# Antibody Fv substitutions against ribosomal protein uL23

The target was archaeal large ribosomal subunit protein uL23.

Target sequence: MKNPHDVIVHPLITEKTVATMERDNILTFIVTMESNKQDIYNAVEELYEVEVEKVSTTVLSSGKKKAYVKLKEEYPADEVATKIGVF

Starting Fv, numbered sequentially along each chain: VH: QVQLVQSGAEVKKPGASVKVSCKASGYTFDYYATHWVRQAPGQGLEWMGRIINYEDEKKYAPRLQDRVTMTRDTSTSTVYMELSSLRSEDTAVYYCARIEAEIPRSYWGQGTTVTVSS VL: DVVMTQSPLSLPVTLGQPASISCKSSQSLQETSSLSVLHWFQQRPGQSPRRLIYKESNLDSGVPDRFSGSGSGTDFTLKISRVEAEDVGVYYCMQKSFESSTFGQGTRLEIK

Co-folded model of the target and the binder:
Amino acid sequence: MKNPHDVIVHPLITEKTVATMERDNILTFIVTMESNKQDIYNAVEELYEVEVEKVSTTVLSSGKKKAYVKLKEEYPADEVATKIGVF
Amino acid sequence: QVQLVQSGAEVKKPGASVKVSCKASGYTFDYYATHWVRQAPGQGLEWMGRIINYEDEKKYAPRLQDRVTMTRDTSTSTVYMELSSLRSEDTAVYYCARIEAEIPRSYWGQGTTVTVSS
Amino acid sequence: DVVMTQSPLSLPVTLGQPASISCKSSQSLQETSSLSVLHWFQQRPGQSPRRLIYKESNLDSGVPDRFSGSGSGTDFTLKISRVEAEDVGVYYCMQKSFESSTFGQGTRLEIK
């Protein structure tokens, strides 16, 4: 059982990710390289008490992994992002 | 304990620049944003801008955007605010702050007095 | 750009009586940005500001429960149920969003 704090490094809130949040109901995170999609799915649902629809990942040139986490429609991503509160 | 410690008071002439530092401790620097707020003598608070530390993502107040630059050094957990082309109306106390939307505490630096006089 | 307008700008109050401060935004916070919130701050004489209320109605840590916040859209209110001597200072509302933040002009609270 992976600790959610060993999966999610930090949320990623930028001009680009705010646009995808509003357009597609997607939250964006930096996650550990060791994390797979199921780890990220579980960690996000546990930390933020939401239901996830889909997880996509990409590896950045920095060696960090970026995760795109689409929430189910019942969970507006902008409301969840306000709870995260890192801006 | 969370602390924001600012550089000391400055006296500048009109047309010069000032660079104020804000060193953070007691929290994971990369997780958060740092705001800059100033207050001229006898006046209210004015938001100058903020930098989101982990991506160097910046937003500035429209009134100041041509003259303000914010940077950070993640290795020293320090944020900098530089204001150029100083005028007498830039005389103020400058604060750095950590202000989150839903975290039930805010943190403020001690303030840095910048005096612009000829 | 969102303008925050406070009223009154000066508020003399008798000790033990309630106080109420209004803050109006030039645009609905729900419509300006998906990440827009309204905070209330207090600045005591000679001190750095401190936040009292976050996200319209939530009490910050260590703030007495005689303070409360309410409102949505364009109209927000800070209330003090019973003013105490330590409440002297200037009160600011602040709209905070991803794009920008704006303070109101401030309301000076004094004991008469």
């Amino acid at each position: 059982m992976k600790n959610p704090h060993d999966v999610i490094v930090h949320p990623l809130i930028t001009e680009k990710t705010v646009a995808t949040m509003e357009r597609d109901n997607i939250l964006t995170f930096i996650v550990t390289m060791e994390s797979n999609k199921q780890d990220i799915y579980n960690a996000v649902e546990e930390l933020y008490e939401v239901e996830v629809e889909k997880v996509s990942t990409t590896v950045l040139s920095s060696g960090k992994k970026k995760a795109y986490v689409k929430l189910k429609e019942e969970y507006p991503a902008d409301e969840v992002a306000t709870k995260i509160g890192v801006f | 304990q969370v602390q924001l410690v600012q550089s000391g008071a400055e006296v500048k002439k009109p047309g010069a620049s000032v660079k104020v530092s804000c060193k953070a401790s007691g929290y994971t620097f990369d997780y958060y944003a740092t705001h800059w707020v100033r207050q001229a003598p006898g006046q209210g608070l004015e938001w100058m801008g903020r930098i989101i530390n982990y991506e160097d993502e910046k937003k500035y107040a429209p009134r100041l955007q041509d003259r303000v630059t914010m940077t950070r050094d993640t290795s020293t957990s320090t944020v900098y605010m530089e204001l150029s082309s100083l005028r007498s109306e830039d005389t103020a106390v400058y604060y750095c702050a950590r202000i989150e939307a839903e975290i039930p505490r805010s943190y403020w630096g001690q303030g840095t007095t910048v005096t612009v006089s000829s | 750009d969102v303008v925050m307008t406070q009223s009154p700008l000066s508020l003399p109050v008798t000790l033990g009586q309630p106080a109420s401060i209004s803050c109006k935004s030039s645009q609905s916070l729900q419509e300006t940005s998906s990440l827009s919130v309204l905070h209330w701050f207090q600045q005591r004489p000679g001190q750095s500001p401190r936040r009292l209320i976050y996200k319209e109605s939530n009490l910050d840590s260590g703030v007495p429960d005689r303070f409360s916040g309410s409102g949505s859209g364009t109209d927000f209110t800070l209330k003090i149920s019973r003013v105490e001597a330590e409440d002297v200072g200037v009160y600011y509302c602040m709209q905070k969003s991803f794009e920008s933040s704006t303070f109101g002009q401030g309301t000076r609270l004094e004991i008469k």

All structures and binding effects were computed rather than measured.

## Heavy-chain Glu57Asn

Glu57, in CDR-H2, had no assignable contacts because the starting Fv lacked a reliable pose. The prediction placed Glu57Asn below the parent sequence. The variant also failed to dock convincingly, leaving no structural explanation.

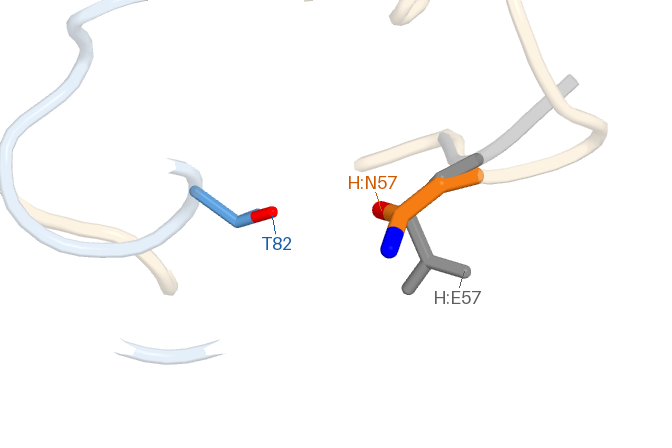
Heavy-chain Glu57Asn near target Thr82, with the parent overlaid on the variant's pose (old side chain gray, new orange, target blue). Here and below, any dashes link polar atoms that lie close in one sampled model; only those that persist from model to model count as bonds in the text.

## Heavy-chain Ala101Val

Ala101, in CDR-H3, likewise had no defined partners. Ala101Val was predicted to leave the Fv better able to bind, and became the parent sequence. A credible pose emerged, with Val101 against target Thr82, Gly85 and Phe87 and its backbone hydrogen-bonded to that of Gly85. The added nonpolar bulk probably anchored the loop.

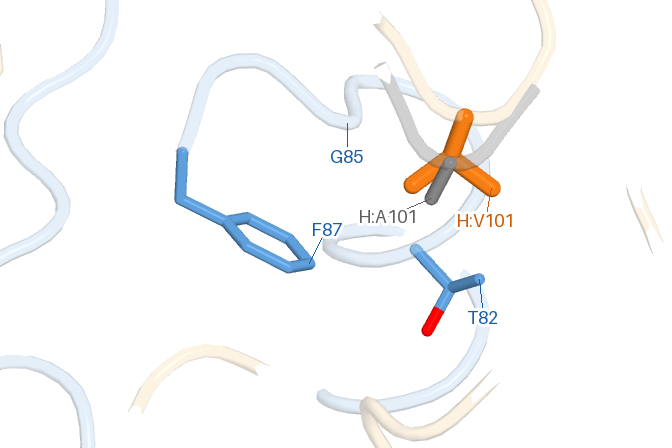
Heavy-chain Ala101Val with target Thr82, Gly85 and Phe87.

## Heavy-chain Arg50Met + light-chain Leu35Phe + Val37Leu

In CDR-H2, Arg50 grazed target Phe87. In CDR-L1, Leu35 lay against target Asp78, Ala81 and Phe87, and Val37 brushed Thr82. The modelled complex was likely far looser than with the parent sequence. No dependable pose remained. Lost charge or crowding could have been responsible, but this variant did not separate them.

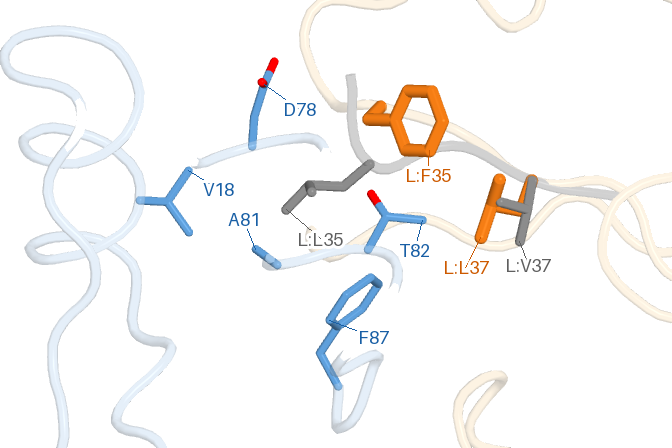
Light-chain Leu35Phe + Val37Leu overlaid on the parent's pose, with target Val18, Asp78, Ala81, Thr82 and Phe87.

## Heavy-chain Val101Ile + light-chain Lys96Ala

Val101 contacted target Thr82, Gly85 and Phe87, while Lys96, in CDR-L3, rested on target Phe87 and hydrogen-bonded to its backbone. The prediction for the pair: a far worse binder. Docking became uncertain, perhaps because alanine could not supply lysine's hydrogen bond, or because isoleucine fitted poorly.

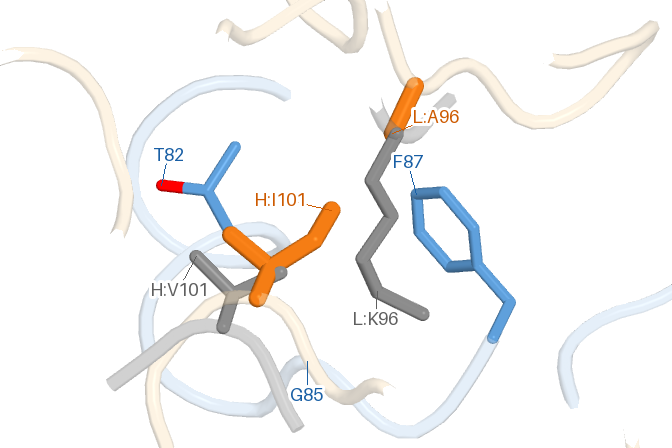
Heavy-chain Val101Ile + light-chain Lys96Ala with target Thr82, Gly85 and Phe87.

## Heavy-chain Tyr31Glu

Tyr31, in CDR-H1, sat against target His10, Pro11 and Val86. The variant's computed binding fell far short of the parent sequence's. The Fv lost its defined placement, suggesting that a carboxylate was a poor replacement for an aromatic ring on this largely nonpolar patch.

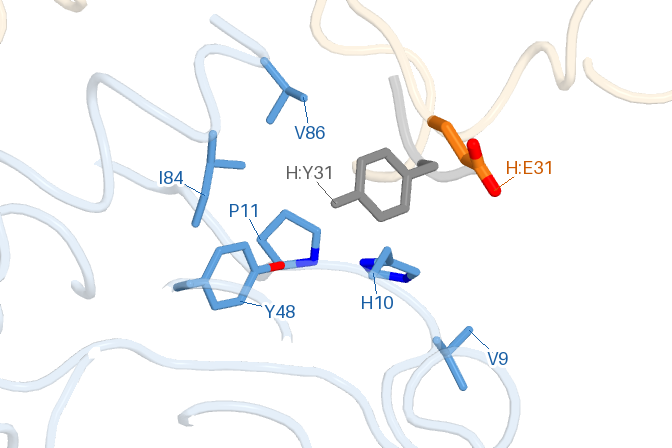
Heavy-chain Tyr31Glu with target Val9, His10, Pro11, Tyr48, Ile84 and Val86.

## Heavy-chain Arg50Val

Arg50 made only glancing contact with target Phe87. In the prediction, Arg50Val seemed to hurt binding severely, and no trustworthy pose survived. So slight a contact did not explain the loss, although the setbacks with both valine and methionine suggested a role for arginine's charged group.

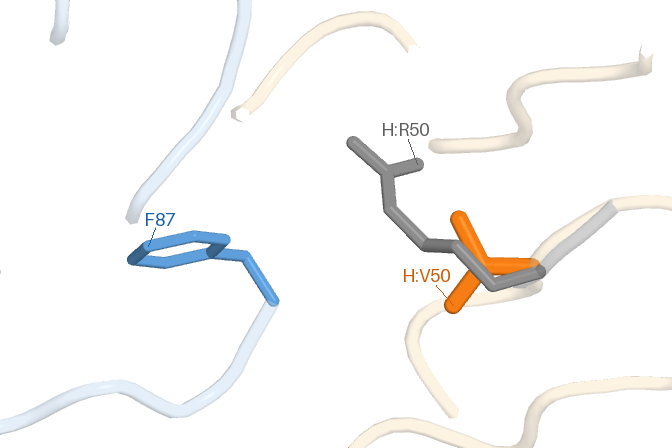
Heavy-chain Arg50Val overlaid on the parent's pose, with target Phe87.

## Heavy-chain Tyr31Phe

This substitution removed the hydroxyl from Tyr31, which touched target His10, Pro11 and Val86. Modelling placed Tyr31Phe below the parent sequence. Phe31 kept His10 and Pro11 but exchanged Val86 for target Val9. The ring apparently preserved docking where glutamate had not, while the hydroxyl may have helped position it.

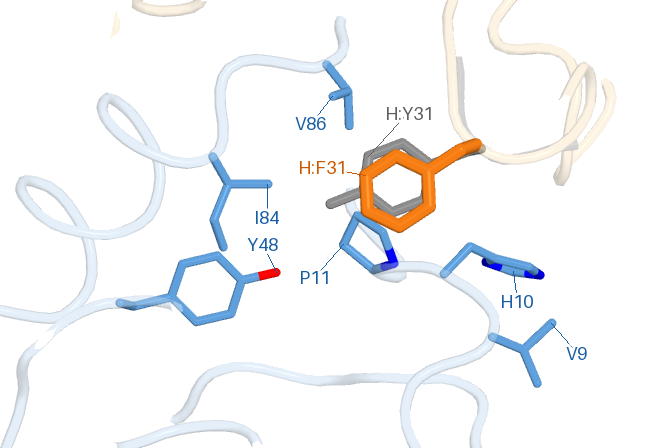
Heavy-chain Tyr31Phe with target Val9, His10, Pro11, Tyr48, Ile84 and Val86.

## Heavy-chain Asp30Thr + Val101Leu

Asp30, in CDR-H1, had no lasting partner, and Val101 lay against target Thr82, Gly85 and Phe87. The variant was expected to bind about as well as the parent sequence, which was retained. Thr30 brushed target His10, and Leu101 kept valine's packing partners without the backbone hydrogen bond. New contacts elsewhere with target Thr82 and Met21 may have offset that loss and the loss of light-chain Lys96's packing against Phe87.

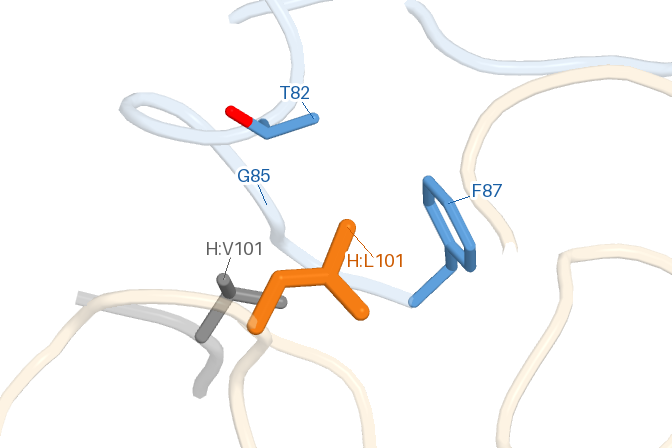
Heavy-chain Val101Leu with target Thr82, Gly85 and Phe87.

## Heavy-chain Ala33Ile + Glu102Asp + light-chain Glu99His

Ala33 (CDR-H1) touched target Phe87, Glu102 (CDR-H3) touched target Lys83, and Glu99 (CDR-L3) lay near the like-charged target Glu15. The modelled complex was likely far tighter, and this variant became the parent sequence.

Ile33 stayed on Phe87, Asp102 met target Thr82 and formed a salt bridge with Lys83, and His99 had no persistent contact. Heavy-chain Arg50 gained a salt bridge to Glu15, although heavy-chain Tyr31 lost some packing. Fuller coverage of Phe87 and relief of charge repulsion were plausible contributors, but no substitution was tested alone.

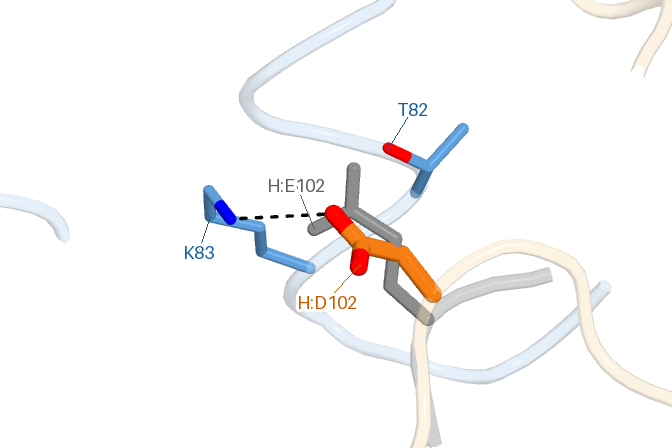
Heavy-chain Glu102Asp with target Thr82 and Lys83, the parent overlaid on the variant's pose.

## Heavy-chain Thr34Leu + light-chain Thr32Ile

Neither threonine, in CDR-H1 and CDR-L1 respectively, consistently touched the target. The computed result: a better binder, carried forward as the parent sequence. The new residues also stayed off the target, but heavy-chain Tyr31 reached target Val9, heavy-chain Tyr32 hydrogen-bonded to target His10, and heavy-chain Glu100 met target Val86. Some other contacts lapsed, so the benefit may have come indirectly from repositioned loops.

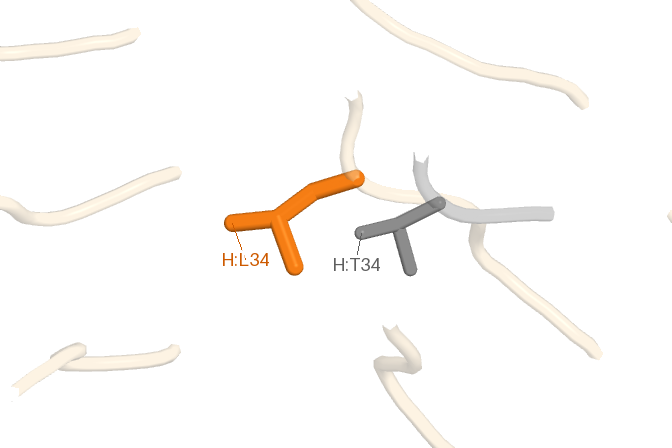
Heavy-chain Thr34Leu, with no target residue close enough to draw.

## Heavy-chain Ile103Thr + light-chain Lys96Gln

Ile103, in CDR-H3, rested on target Val86, while Lys96 by now only grazed target Phe87. In predicted binding, the variant greatly underperformed the parent sequence. Thr103 merely skimmed target Lys83 and Gly85, Gln96 held no contact, and heavy-chain Lys59 lost its salt bridge to target Glu15. Uncovering the hydrophobic Val86 may have hurt, though the two substitutions' effects were inseparable.

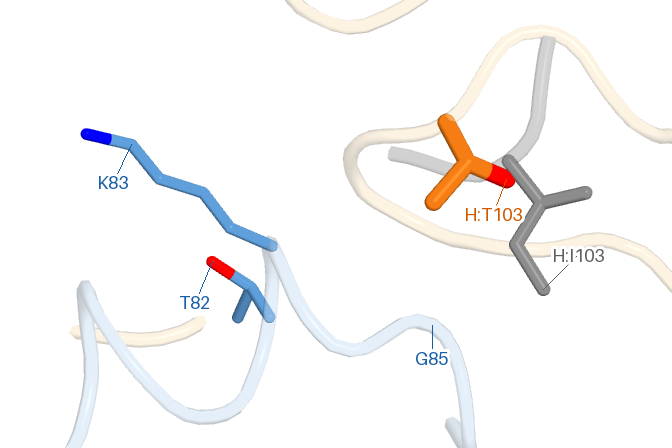
Heavy-chain Ile103Thr with target Thr82, Lys83 and Gly85, the parent overlaid on the variant's pose.

## Heavy-chain Asp56Gly

Asp56, in CDR-H2, had no stable target contact. In the model, Asp56Gly seemed to hurt binding. Gly56 made none either, but heavy-chain Tyr31 lost target Val9 and heavy-chain Tyr32 lost its hydrogen bond to target His10. Glycine's flexibility may have unsettled the neighbouring loops.

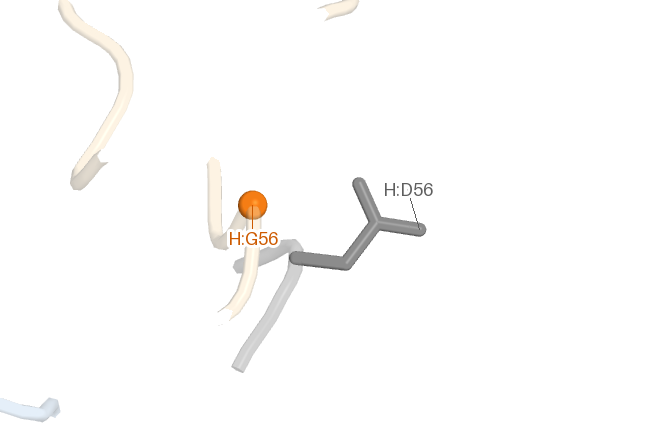
Heavy-chain Asp56Gly, with no target residue within drawing range.

## Heavy-chain Ser106Asp

Ser106, in CDR-H3, had no regular partner on the target. The calculation placed Ser106Asp below the parent sequence. Asp106 found no partner, and heavy-chain Glu100 lost its packing against target Phe87. The extra negative charge possibly disturbed an already acidic loop.

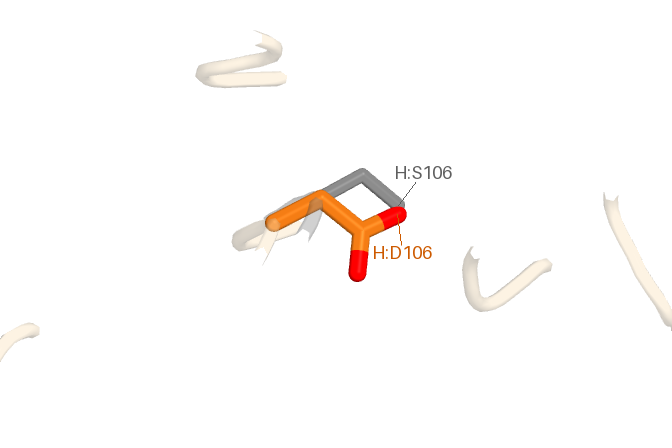
Heavy-chain Ser106Asp, with no target residue near enough to show.

## Heavy-chain Ile33Phe + Val101Gln + Ile103Thr

Ile33 touched target Phe87 and Ile103 target Val86. Val101 contacted target Thr82, Gly85 and Phe87, with backbone hydrogen bonds to the latter two. The variant was predicted to be less able to bind than the parent sequence. Phe33 added target Ile13, but Gln101 lost Gly85, Thr103 moved from Val86 to Gly85, and heavy-chain Arg50 lost its salt bridge. Polar side chains probably suited this patch less well, though the cause was not isolated.

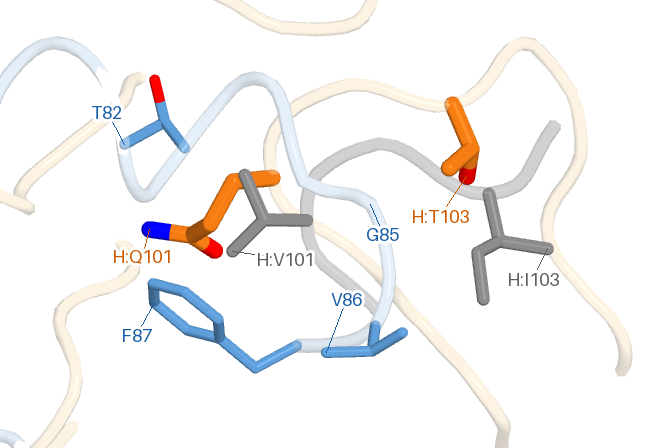
Heavy-chain Val101Gln + Ile103Thr with target Thr82, Gly85, Val86 and Phe87.

## Heavy-chain Glu57Asn in the updated parent

Glu57 now lay against target Glu15 and hydrogen-bonded to its backbone, despite their like charges. The modelled complex bearing Glu57Asn was likely looser than with the parent sequence. Asn57 kept the packing but lost the hydrogen bond, while heavy-chain Glu55 gained one to the same backbone. Glutamate's longer reach may have outweighed the repulsion.

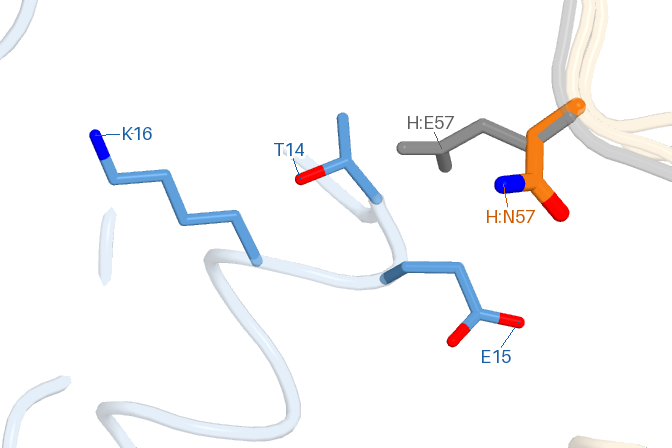
Heavy-chain Glu57Asn with target Thr14, Glu15 and Lys16.

## The resulting design and the target's preferences

The best design carried heavy-chain Ala33Ile + Thr34Leu + Ala101Val + Glu102Asp and light-chain Thr32Ile + Glu99His. It had a confidently modelled interface and was predicted to bind far better than the starting Fv.

Final sequence: VH: QVQLVQSGAEVKKPGASVKVSCKASGYTFDYYILHWVRQAPGQGLEWMGRIINYEDEKKYAPRLQDRVTMTRDTSTSTVYMELSSLRSEDTAVYYCARIEVDIPRSYWGQGTTVTVSS VL: DVVMTQSPLSLPVTLGQPASISCKSSQSLQEISSLSVLHWFQQRPGQSPRRLIYKESNLDSGVPDRFSGSGSGTDFTLKISRVEAEDVGVYYCMQKSFHSSTFGQGTRLEIK

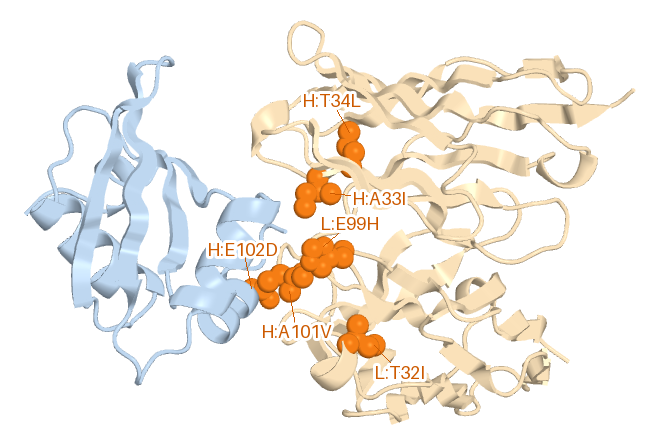
The final complex, with the target pale blue, the Fv pale orange and substituted side chains as orange spheres.

The predictions favored aliphatic side chains around target Gly85, Val86 and Phe87, supplied by heavy-chain Ile33, Val101 and Ile103 and light-chain Leu35, with backbone hydrogen bonds from heavy-chain Val101 and Asp102. Aromatic residues covered the target's stretch from Val9 to Val18: heavy-chain Tyr31, Tyr32 and Tyr54, and light-chain Phe98. Target Glu15 paired with the basic heavy-chain Arg50 and Lys59, while its backbone bonded to heavy-chain Glu57.

In the heavy chain, the predictions disfavored replacing Tyr31, Arg50 or Glu57, and introducing glycine at 56 or aspartate at 106 even without direct target contact. Polar residues at heavy-chain 101 and 103 and removal of light-chain Lys96 also looked best avoided, although that evidence came only from combined substitutions.